# Designing a minibinder against a Streptomyces nuclease-related protein

The target is a nuclease-related domain-containing protein from Streptomyces, possibly just one domain of it. The site spans several helices, a short strand and nearby loops, mixing hydrophobic and charged side chains.

Target sequence: MTAGASAAAKASIVGRGRLWQRALRAVGVTTPGMAKAQSNAARWQAGAEGERRTARLLTALVREGWHVLYDLAVGRQANVDALLVGPDGQVFTLDTKLWAARDEEGQPRVVHLEGGRLKHGDADRDRQVDTALWETGEVSKALGAPVTPLIVVHNAPVEGGGFHVRGVSVFPADRLLELLRHNASGRQDPREALRLAERAEVRLPPK

Starting binder, 70 residues in three helices: NRFTEEEDFAARRLLLRLAAILYAAAVDEENGPELIRETIEELRREREETKSPRIRKFIQNMINFLERLL

Structure prediction before any mutation:
């Protein structure tokens, strides 16, 4: 029996806790809290297409001093796709949606606000707003800090380039970085940002 | 040879960054290796701007680890 090494085998190893433990040993981890938090991030598997697209976009922010934590458990019922802490200490939850761009007739299936409710074409998506609000409330309680709920939509067009529904920002993926950079353009506070990110890792462990 | 508070702060930020990059590389198998190579280049530049010998070594160890993934 023979098996050749492949890019797929390497990617599987990267997504496992053993790889994260190897990373920690390689760099000489100095605190137990950081070791636990980093292992949580490394326990995931290849994600859905929307998650892949969002993670790729967010790497630009990671390079700019943002802290990005993925797939955090909230209570017993839900996961937050990503928790973002800006360099100014502002905290965001980010839920990713990959929604159809067109209806059955081939017409644009627009994400929009109708009667105070989130719609995707004719479909009611307001439950997604309820989920975002609940998750953000739980994160805010865990951190002891204000948290801003975001929904990023891949694929489907979003009316007006984005809008708010009950305090949740809904916007298209191609405006994700622009909106985040704008919302977190305040005075830099990297120590507060780190404190919040580490608190999130301790208090919101992945499933 | 304990890290100073400033060095510990820098190391903790680098670790959170590494965790996020490893996640992004793992979920996107097609583009993961390129992301890792880009991160190595960024870390090389940061190492050159870093004065602390301990943090320079910490960054070098990260670079070496990432290179082994390629």
């Amino acid at each position: 029996m023979t098996a050749g090494a492949s890019a797929a085998a390497k990617a599987s190893i990267v997504g496992r806790g053993r790889l994260w433990q190897r990373a920690l040993r390689a760099v000489g981890v100095t605190t137990p809290g950081m070791a636990k938090a980093q292992s949580n991030a490394a326990r995931w598997q290849a994600g859905a297409e929307g998650e892949r697209r969002t993670a790729r976009l967010l790497t630009a922010l990671v390079r700019e001093g943002w802290h990005v934590l993925y797939d955090l458990a909230v209570g017993r019922q839900a996961n937050v796709d990503a928790l973002l802490v800006g360099p100014d200490g502002q905290v965001f939850t980010l839920d990713t949606k990959l929604w159809a761009a067109r209806d059955e007739e081939g017409q644009p299936r627009v994400v929009h606000l109708e009667g105070g409710r989130l719609k995707h074409g004719d479909a009611d998506r307001d439950r997604q707003v309820d989920t975002a609000l609940w998750e953000t409330g739980e994160v805010s309680k865990a951190l002891g800090a204000p948290v801003t709920p975001l929904i990023v939509v891949h694929n489907a067009p979003v009316e007006g380039g984005g809008f708010h529904v009950r305090g949740v920002s809904v916007f298209p993926a191609d405006r994700l970085l622009e909106l985040l950079r704008h919302n977190a353009s305040g005075r830099q506070d990297p120590r507060e940002a780190l404190r919040l990110a580490e608190r999130a890792e301790v208090r919101l462990p992945p499933k | 040879n304990r890290f100073t508070e400033e060095e510990d702060f820098a190391a903790r930020r680098l670790l959170l960054r590494l965790a996020a990059i490893l996640y992004a590389a793992a979920v996107d198998e097609e583009n993961g290796p390129e992301l890792i190579r880009e991160t190595i280049e960024e870390l090389r530049r940061e190492r050159e701007e870093t004065k602390s010998p301990r943090i320079r070594k910490f960054i070098q160890n990260m670079i070496n680890f990432l290179e082994r993934l390629l």

No experiment stands behind these structures or outcomes; all are computed. Each candidate edits the best design so far, called the reference, and is compared with it.

## Candidate 1

Q: Consider p.Arg13Tyr, p.Leu16Asp and p.Leu70Tyr. Do they raise, lower or preserve predicted binding?

A: They lower it. Tyr13 trades the target's Leu194 for its Gly65 and His67. Asp16 gains bonds to target Lys10 and His67 but lies near Glu201, where like charges may repel. Position 70 stays off the interface.

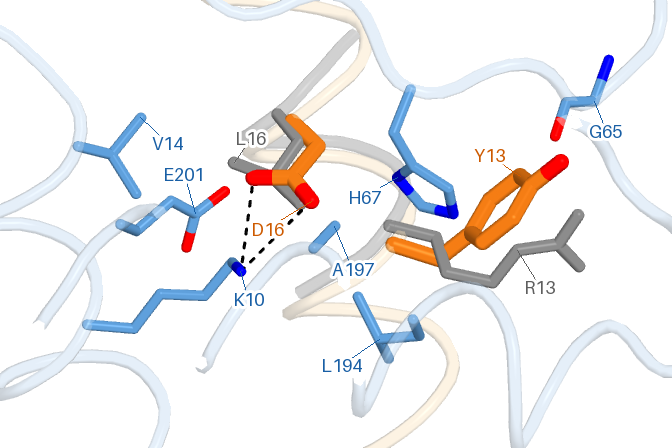
p.Leu16Asp and p.Arg13Tyr near Lys10, His67 and Glu201, with old side chains gray, new ones orange and target residues blue. Throughout, dashed lines are the polar contacts of just the one model drawn; only those that persist from model to model count as bonds in the text.

## Candidate 2

Q: What do p.Phe3Leu, p.Phe9Tyr and p.Glu38Gln do to predicted binding?

A: They weaken it. Tyr9 keeps the target's Arg191 and Leu194 but loses Pro190. Neutral Gln38 gives up a salt bridge to target Arg63, and Leu3 loses a marginal contact. No single cause is isolated.

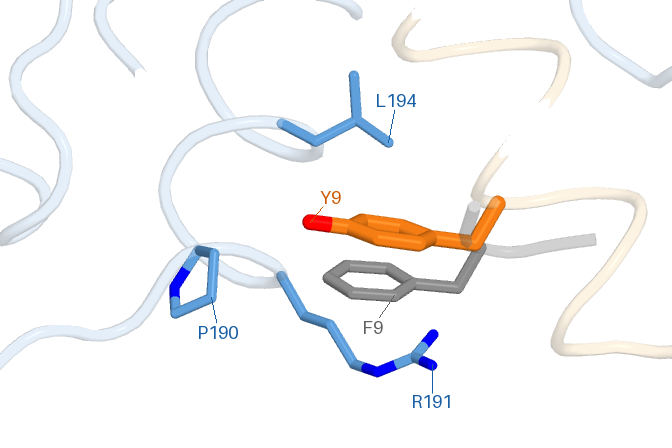
p.Phe9Tyr beside target Pro190, Arg191 and Leu194.

## Candidate 3

Q: What is the impact of p.Phe58Tyr on predicted binding strength?

A: It is essentially unaffected, so the reference stays. This third-helix ring leaves the target's Val27 and only grazes its Met34, suggesting that the original contact is dispensable.

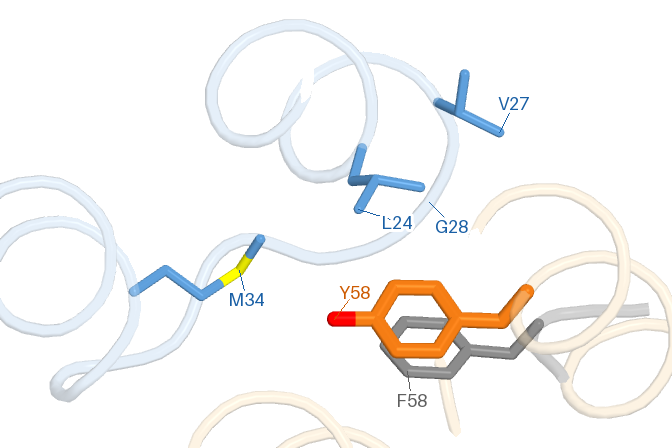
p.Phe58Tyr with target Val27 and Met34.

## Candidate 4

Q: How does p.Ala26Glu affect the computed thermodynamic favourability of binding?

A: It goes down sharply. Late in the binder's first helix, Ala26 rests against target Trp44. Glutamate instead forms a salt bridge with target Arg16, which may not repay the cost of fitting a larger, charged group here.

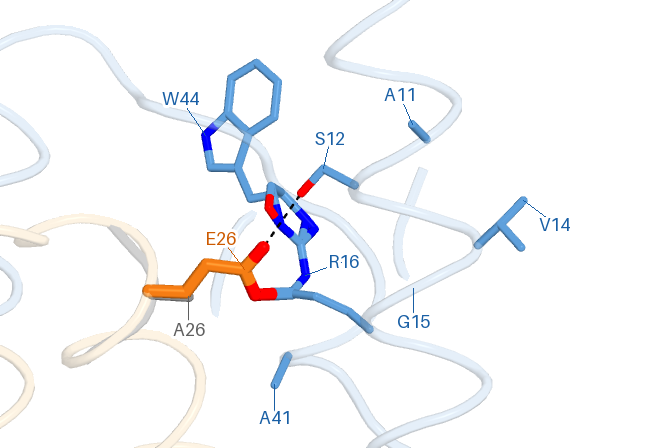
p.Ala26Glu with target Arg16 and Trp44.

## Candidate 5

Q: How should the variant with p.Ala19Lys, p.Glu42Asp and p.Asn61Arg rank against the reference in predicted binding?

A: Above it, becoming the new reference. Lys19 keeps the target's Trp20, adds Trp44 and forms a salt bridge with Glu201. Asp42 still pairs with target Arg63, while Arg61 moves a backbone hydrogen bond from target Ala26 to Val27. Lysine's long stem and charged tip plausibly suit this mixed surface, but no edit can be credited alone.

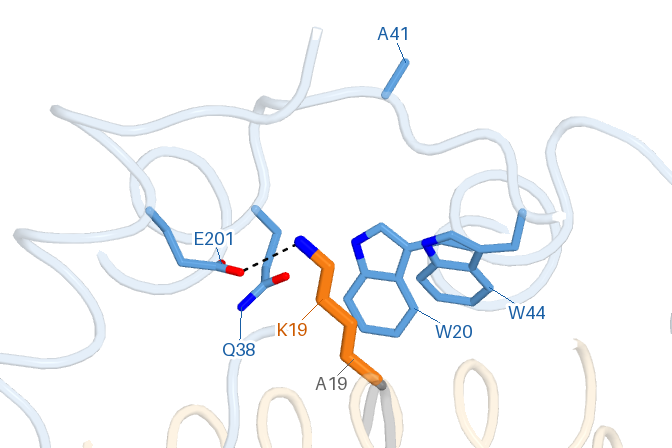
p.Ala19Lys with target Trp20, Trp44 and Glu201.

## Candidate 6

Q: Consider p.Leu22Tyr. Does it raise, lower or preserve predicted binding?

A: It preserves it, and the reference stays. The binder's Leu22 touches target Leu19, Trp20 and Trp44; tyrosine keeps only Trp20. A new contact between binder Tyr23 and target Ala55 may compensate.

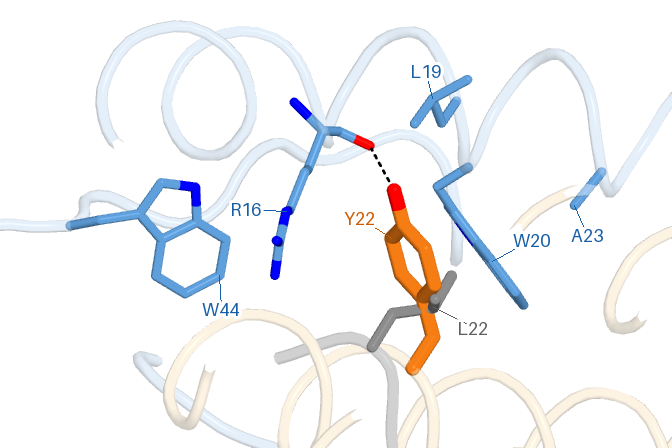
p.Leu22Tyr with target Leu19, Trp20 and Trp44.

## Candidate 7

Q: What do p.Pro33Ala, p.Arg37Tyr and p.Leu69Pro do to predicted binding?

A: They weaken it greatly. Binder positions 33 and 37 make no lasting contact before or after. Pro69 loses leucine's hold on target Leu19 and may fray the third helix's end, though effects of the other edits cannot be excluded.

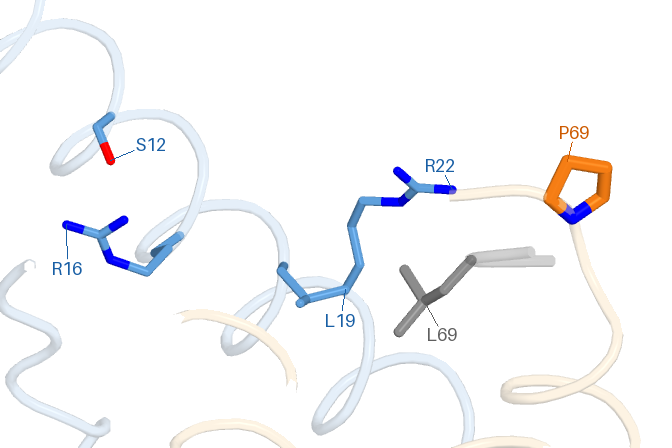
p.Leu69Pro near target Leu19 and Arg22.

## Candidate 8

Q: What is the impact of p.Arg17Lys, p.Tyr23Trp and p.Phe65Tyr on predicted binding strength?

A: It decreases. Lys17 retains the target's Val62. Trp23 keeps target Tyr70 but exchanges Trp44 for Asp71. Tyr65 loses target Leu19 and Arg22 while gaining Val27. The larger rings may fit less well.

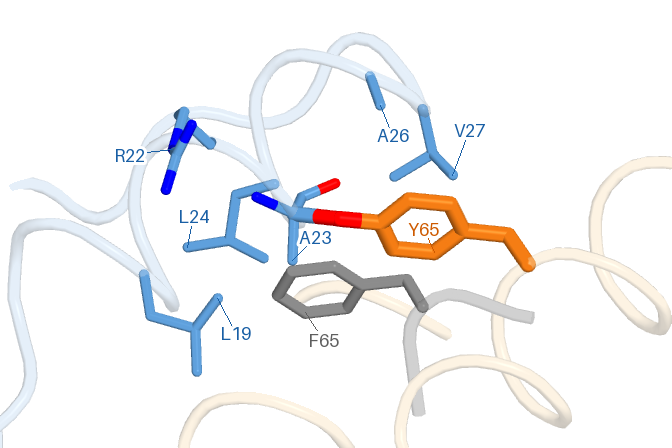
p.Phe65Tyr with target Leu19, Arg22, Ala23, Ala26 and Val27.

## Candidate 9

Q: How does p.Asp42Thr affect the computed thermodynamic favourability of binding?

A: It is about the same, so the reference stays. Threonine removes a second-helix salt bridge to target Arg63. That pair seems expendable, perhaps because the binder's Glu38 can also engage this arginine.

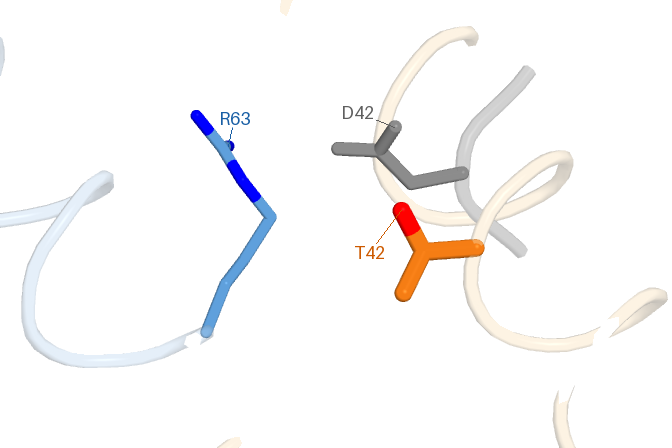
p.Asp42Thr near target Arg63.

## Candidate 10

Q: How should the variant with p.Phe9Glu, p.Arg12Ile and p.Ala20Phe rank against the reference in predicted binding?

A: Below it. Glu9 pairs with the target's Arg191 but loses Pro190, and Ile12 forfeits the salt bridge to target Glu198. Phe20 reaches beyond target Val62 to Ala55, Leu58, Thr59, Val68 and Tyr70, but the binder moves and sheds contacts elsewhere. A broader local contact need not improve the whole interface.

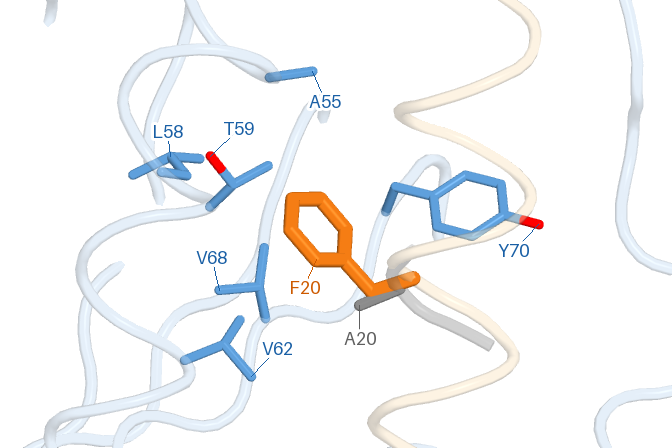
p.Ala20Phe among target Ala55, Leu58, Thr59, Val62, Val68 and Tyr70.

## Candidate 11

Q: Consider p.Ala24Asn. Does it raise, lower or preserve predicted binding?

A: It lowers it. The binder's Ala24 sits against target Ala55. Asparagine adds hydrogen bonds to that residue's backbone and to target Thr59 and Tyr70, yet the binder repositions and other contacts disappear. There may be little room for a larger polar group.

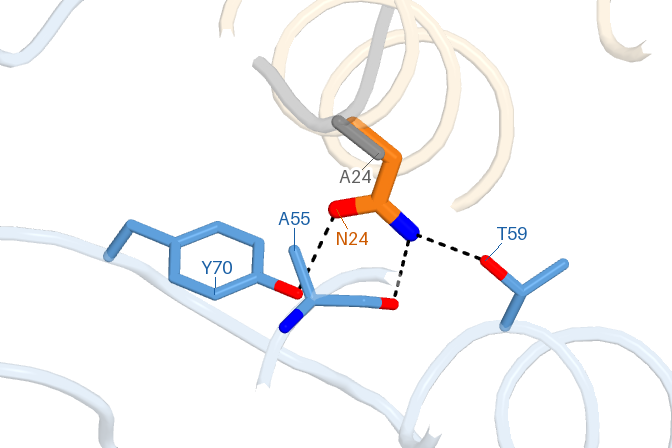
p.Ala24Asn with target Ala55, Thr59 and Tyr70.

## Candidate 12

Q: What does p.Asn31Phe do to predicted binding?

A: It strengthens it, giving the new reference. Both side chains, at the start of the second helix, touch target Arg56, but an aromatic ring may suit arginine's flat, charged group better. The binder also resettles, bringing its Lys19 and Tyr23 against target Val29 while losing some other contacts.

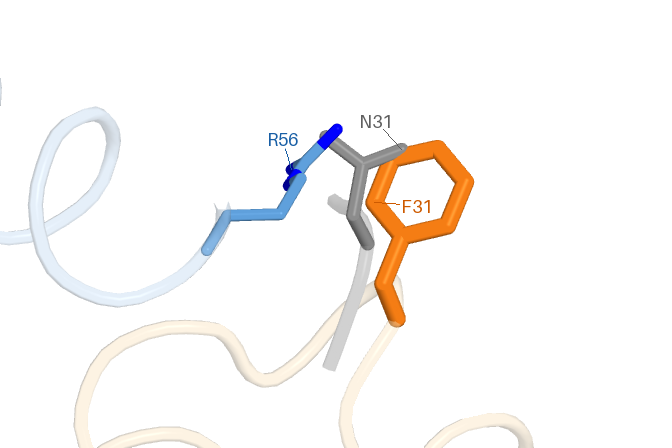
p.Asn31Phe beside target Arg56.

## Candidate 13

Q: What is the impact of p.Ala26Glu on the current reference's predicted binding strength?

A: It decreases. The binder's Ala26 now lies against target Trp20 and Leu24. Glutamate meets target Arg16, Leu19 and Trp44 instead, and the binder's Lys19 and Tyr23 lose target Val29. Again, a small nonpolar residue seems preferable.

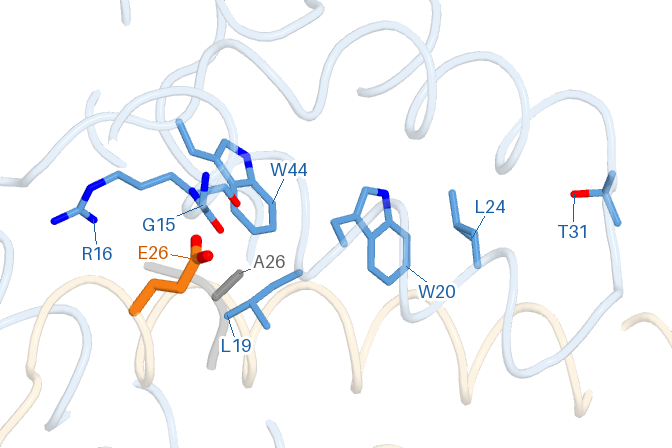
p.Ala26Glu with target Arg16, Leu19, Trp20, Leu24 and Trp44.

## Candidate 14

Q: How do p.Phe9Val, p.Tyr23Asp and p.Glu38Gln affect the computed thermodynamic favourability of binding?

A: It goes down sharply. The binder's Tyr23 contacts the target's Val29–Pro32 stretch, Ala55 and Tyr70, and hydrogen-bonds to Asp71; aspartate keeps only Tyr70. Val9 merely brushes target Arg191 and Leu194, and Gln38 loses the bridge to target Arg63. Any of these losses could contribute.

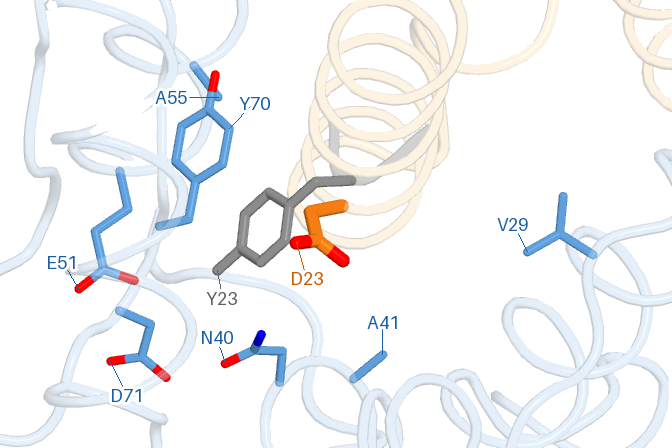
p.Tyr23Asp with target Val29, Ala55, Tyr70 and Asp71.

## Candidate 15

Q: How should the variant with p.Glu5Lys, p.Arg12Met and p.Leu16Gln rank against the reference in predicted binding?

A: Below it. Met12 gains the target's Gly33 and Met34 but cannot form arginine's salt bridge with Glu198. Gln16 keeps target His67 and hydrogen-bonds to Glu201, while Lys5 loses a faint contact with target Arg191. The lost charge pair or added polarity at 16 may be responsible.

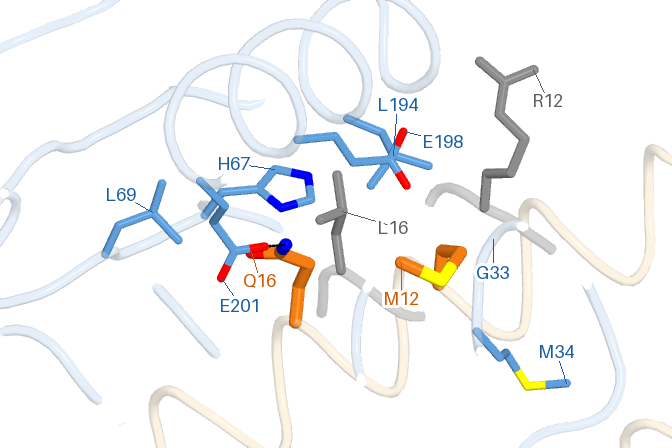
p.Leu16Gln and p.Arg12Met with target Met34, His67, Glu198 and Glu201.

## Candidate 16

Q: Consider p.Phe9Asn, p.Leu22Gln and p.Ala24Gln. Do they raise, lower or preserve predicted binding?

A: They lower it greatly. Asn9 retains only the target's Leu194. Gln22 leaves target Trp20 and Val27 for Met34, and Gln24 leaves target Ala55 for Thr59 and a hydrogen bond to Tyr70. The polar amides probably replace the hydrophobic contacts poorly.

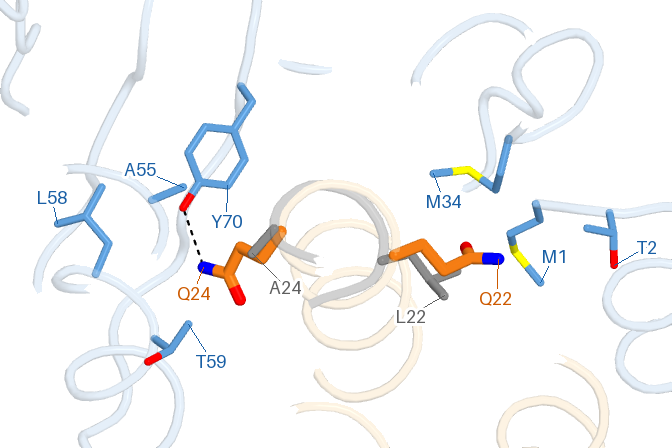
p.Leu22Gln and p.Ala24Gln with target Met34, Ala55, Thr59 and Tyr70, the old binder overlaid on the new pose.

## The resulting design

Candidate 12 is the overall best, carrying p.Ala19Lys, p.Asn31Phe, p.Glu42Asp and p.Asn61Arg. It is predicted to bind better than the start, with a confidently modelled interface.

Final sequence: NRFTEEEDFAARRLLLRLKAILYAAAVDEEFGPELIRETIEDLRREREETKSPRIRKFIQRMINFLERLL

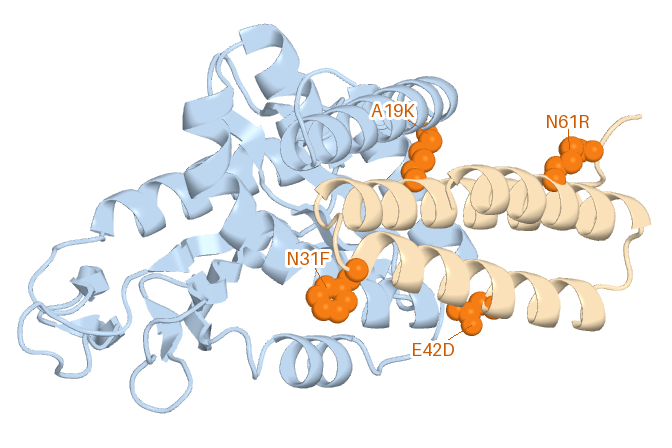
The final complex, target pale blue and binder pale orange, with side chains that differ from the start as orange spheres.

## What this target wants

The binder's first helix carries most of the interface. The predictions favor Phe9 against the target's Pro190, Arg191 and Leu194, Leu16 against its His67, and Tyr23 by its Tyr70 and Asp71. They favor binder Arg12 and Lys19 opposite target Glu198 and Glu201, Glu38 opposite target Arg63, and Phe65 and Leu69 against the target helix bearing Ala23. All these preferences rest on combined edits.

Single edits give firmer guidance: the predictions favor phenylalanine at binder position 31, beside target Arg56, and small alanines at 24 and 26. They tolerate tyrosine at 22 or 58 and threonine at 42.

They disfavor larger polar or charged side chains at 24 and 26, even where new bonds form. More tentatively, they argue against polar replacements for the hydrophobic anchors and against proline at 69.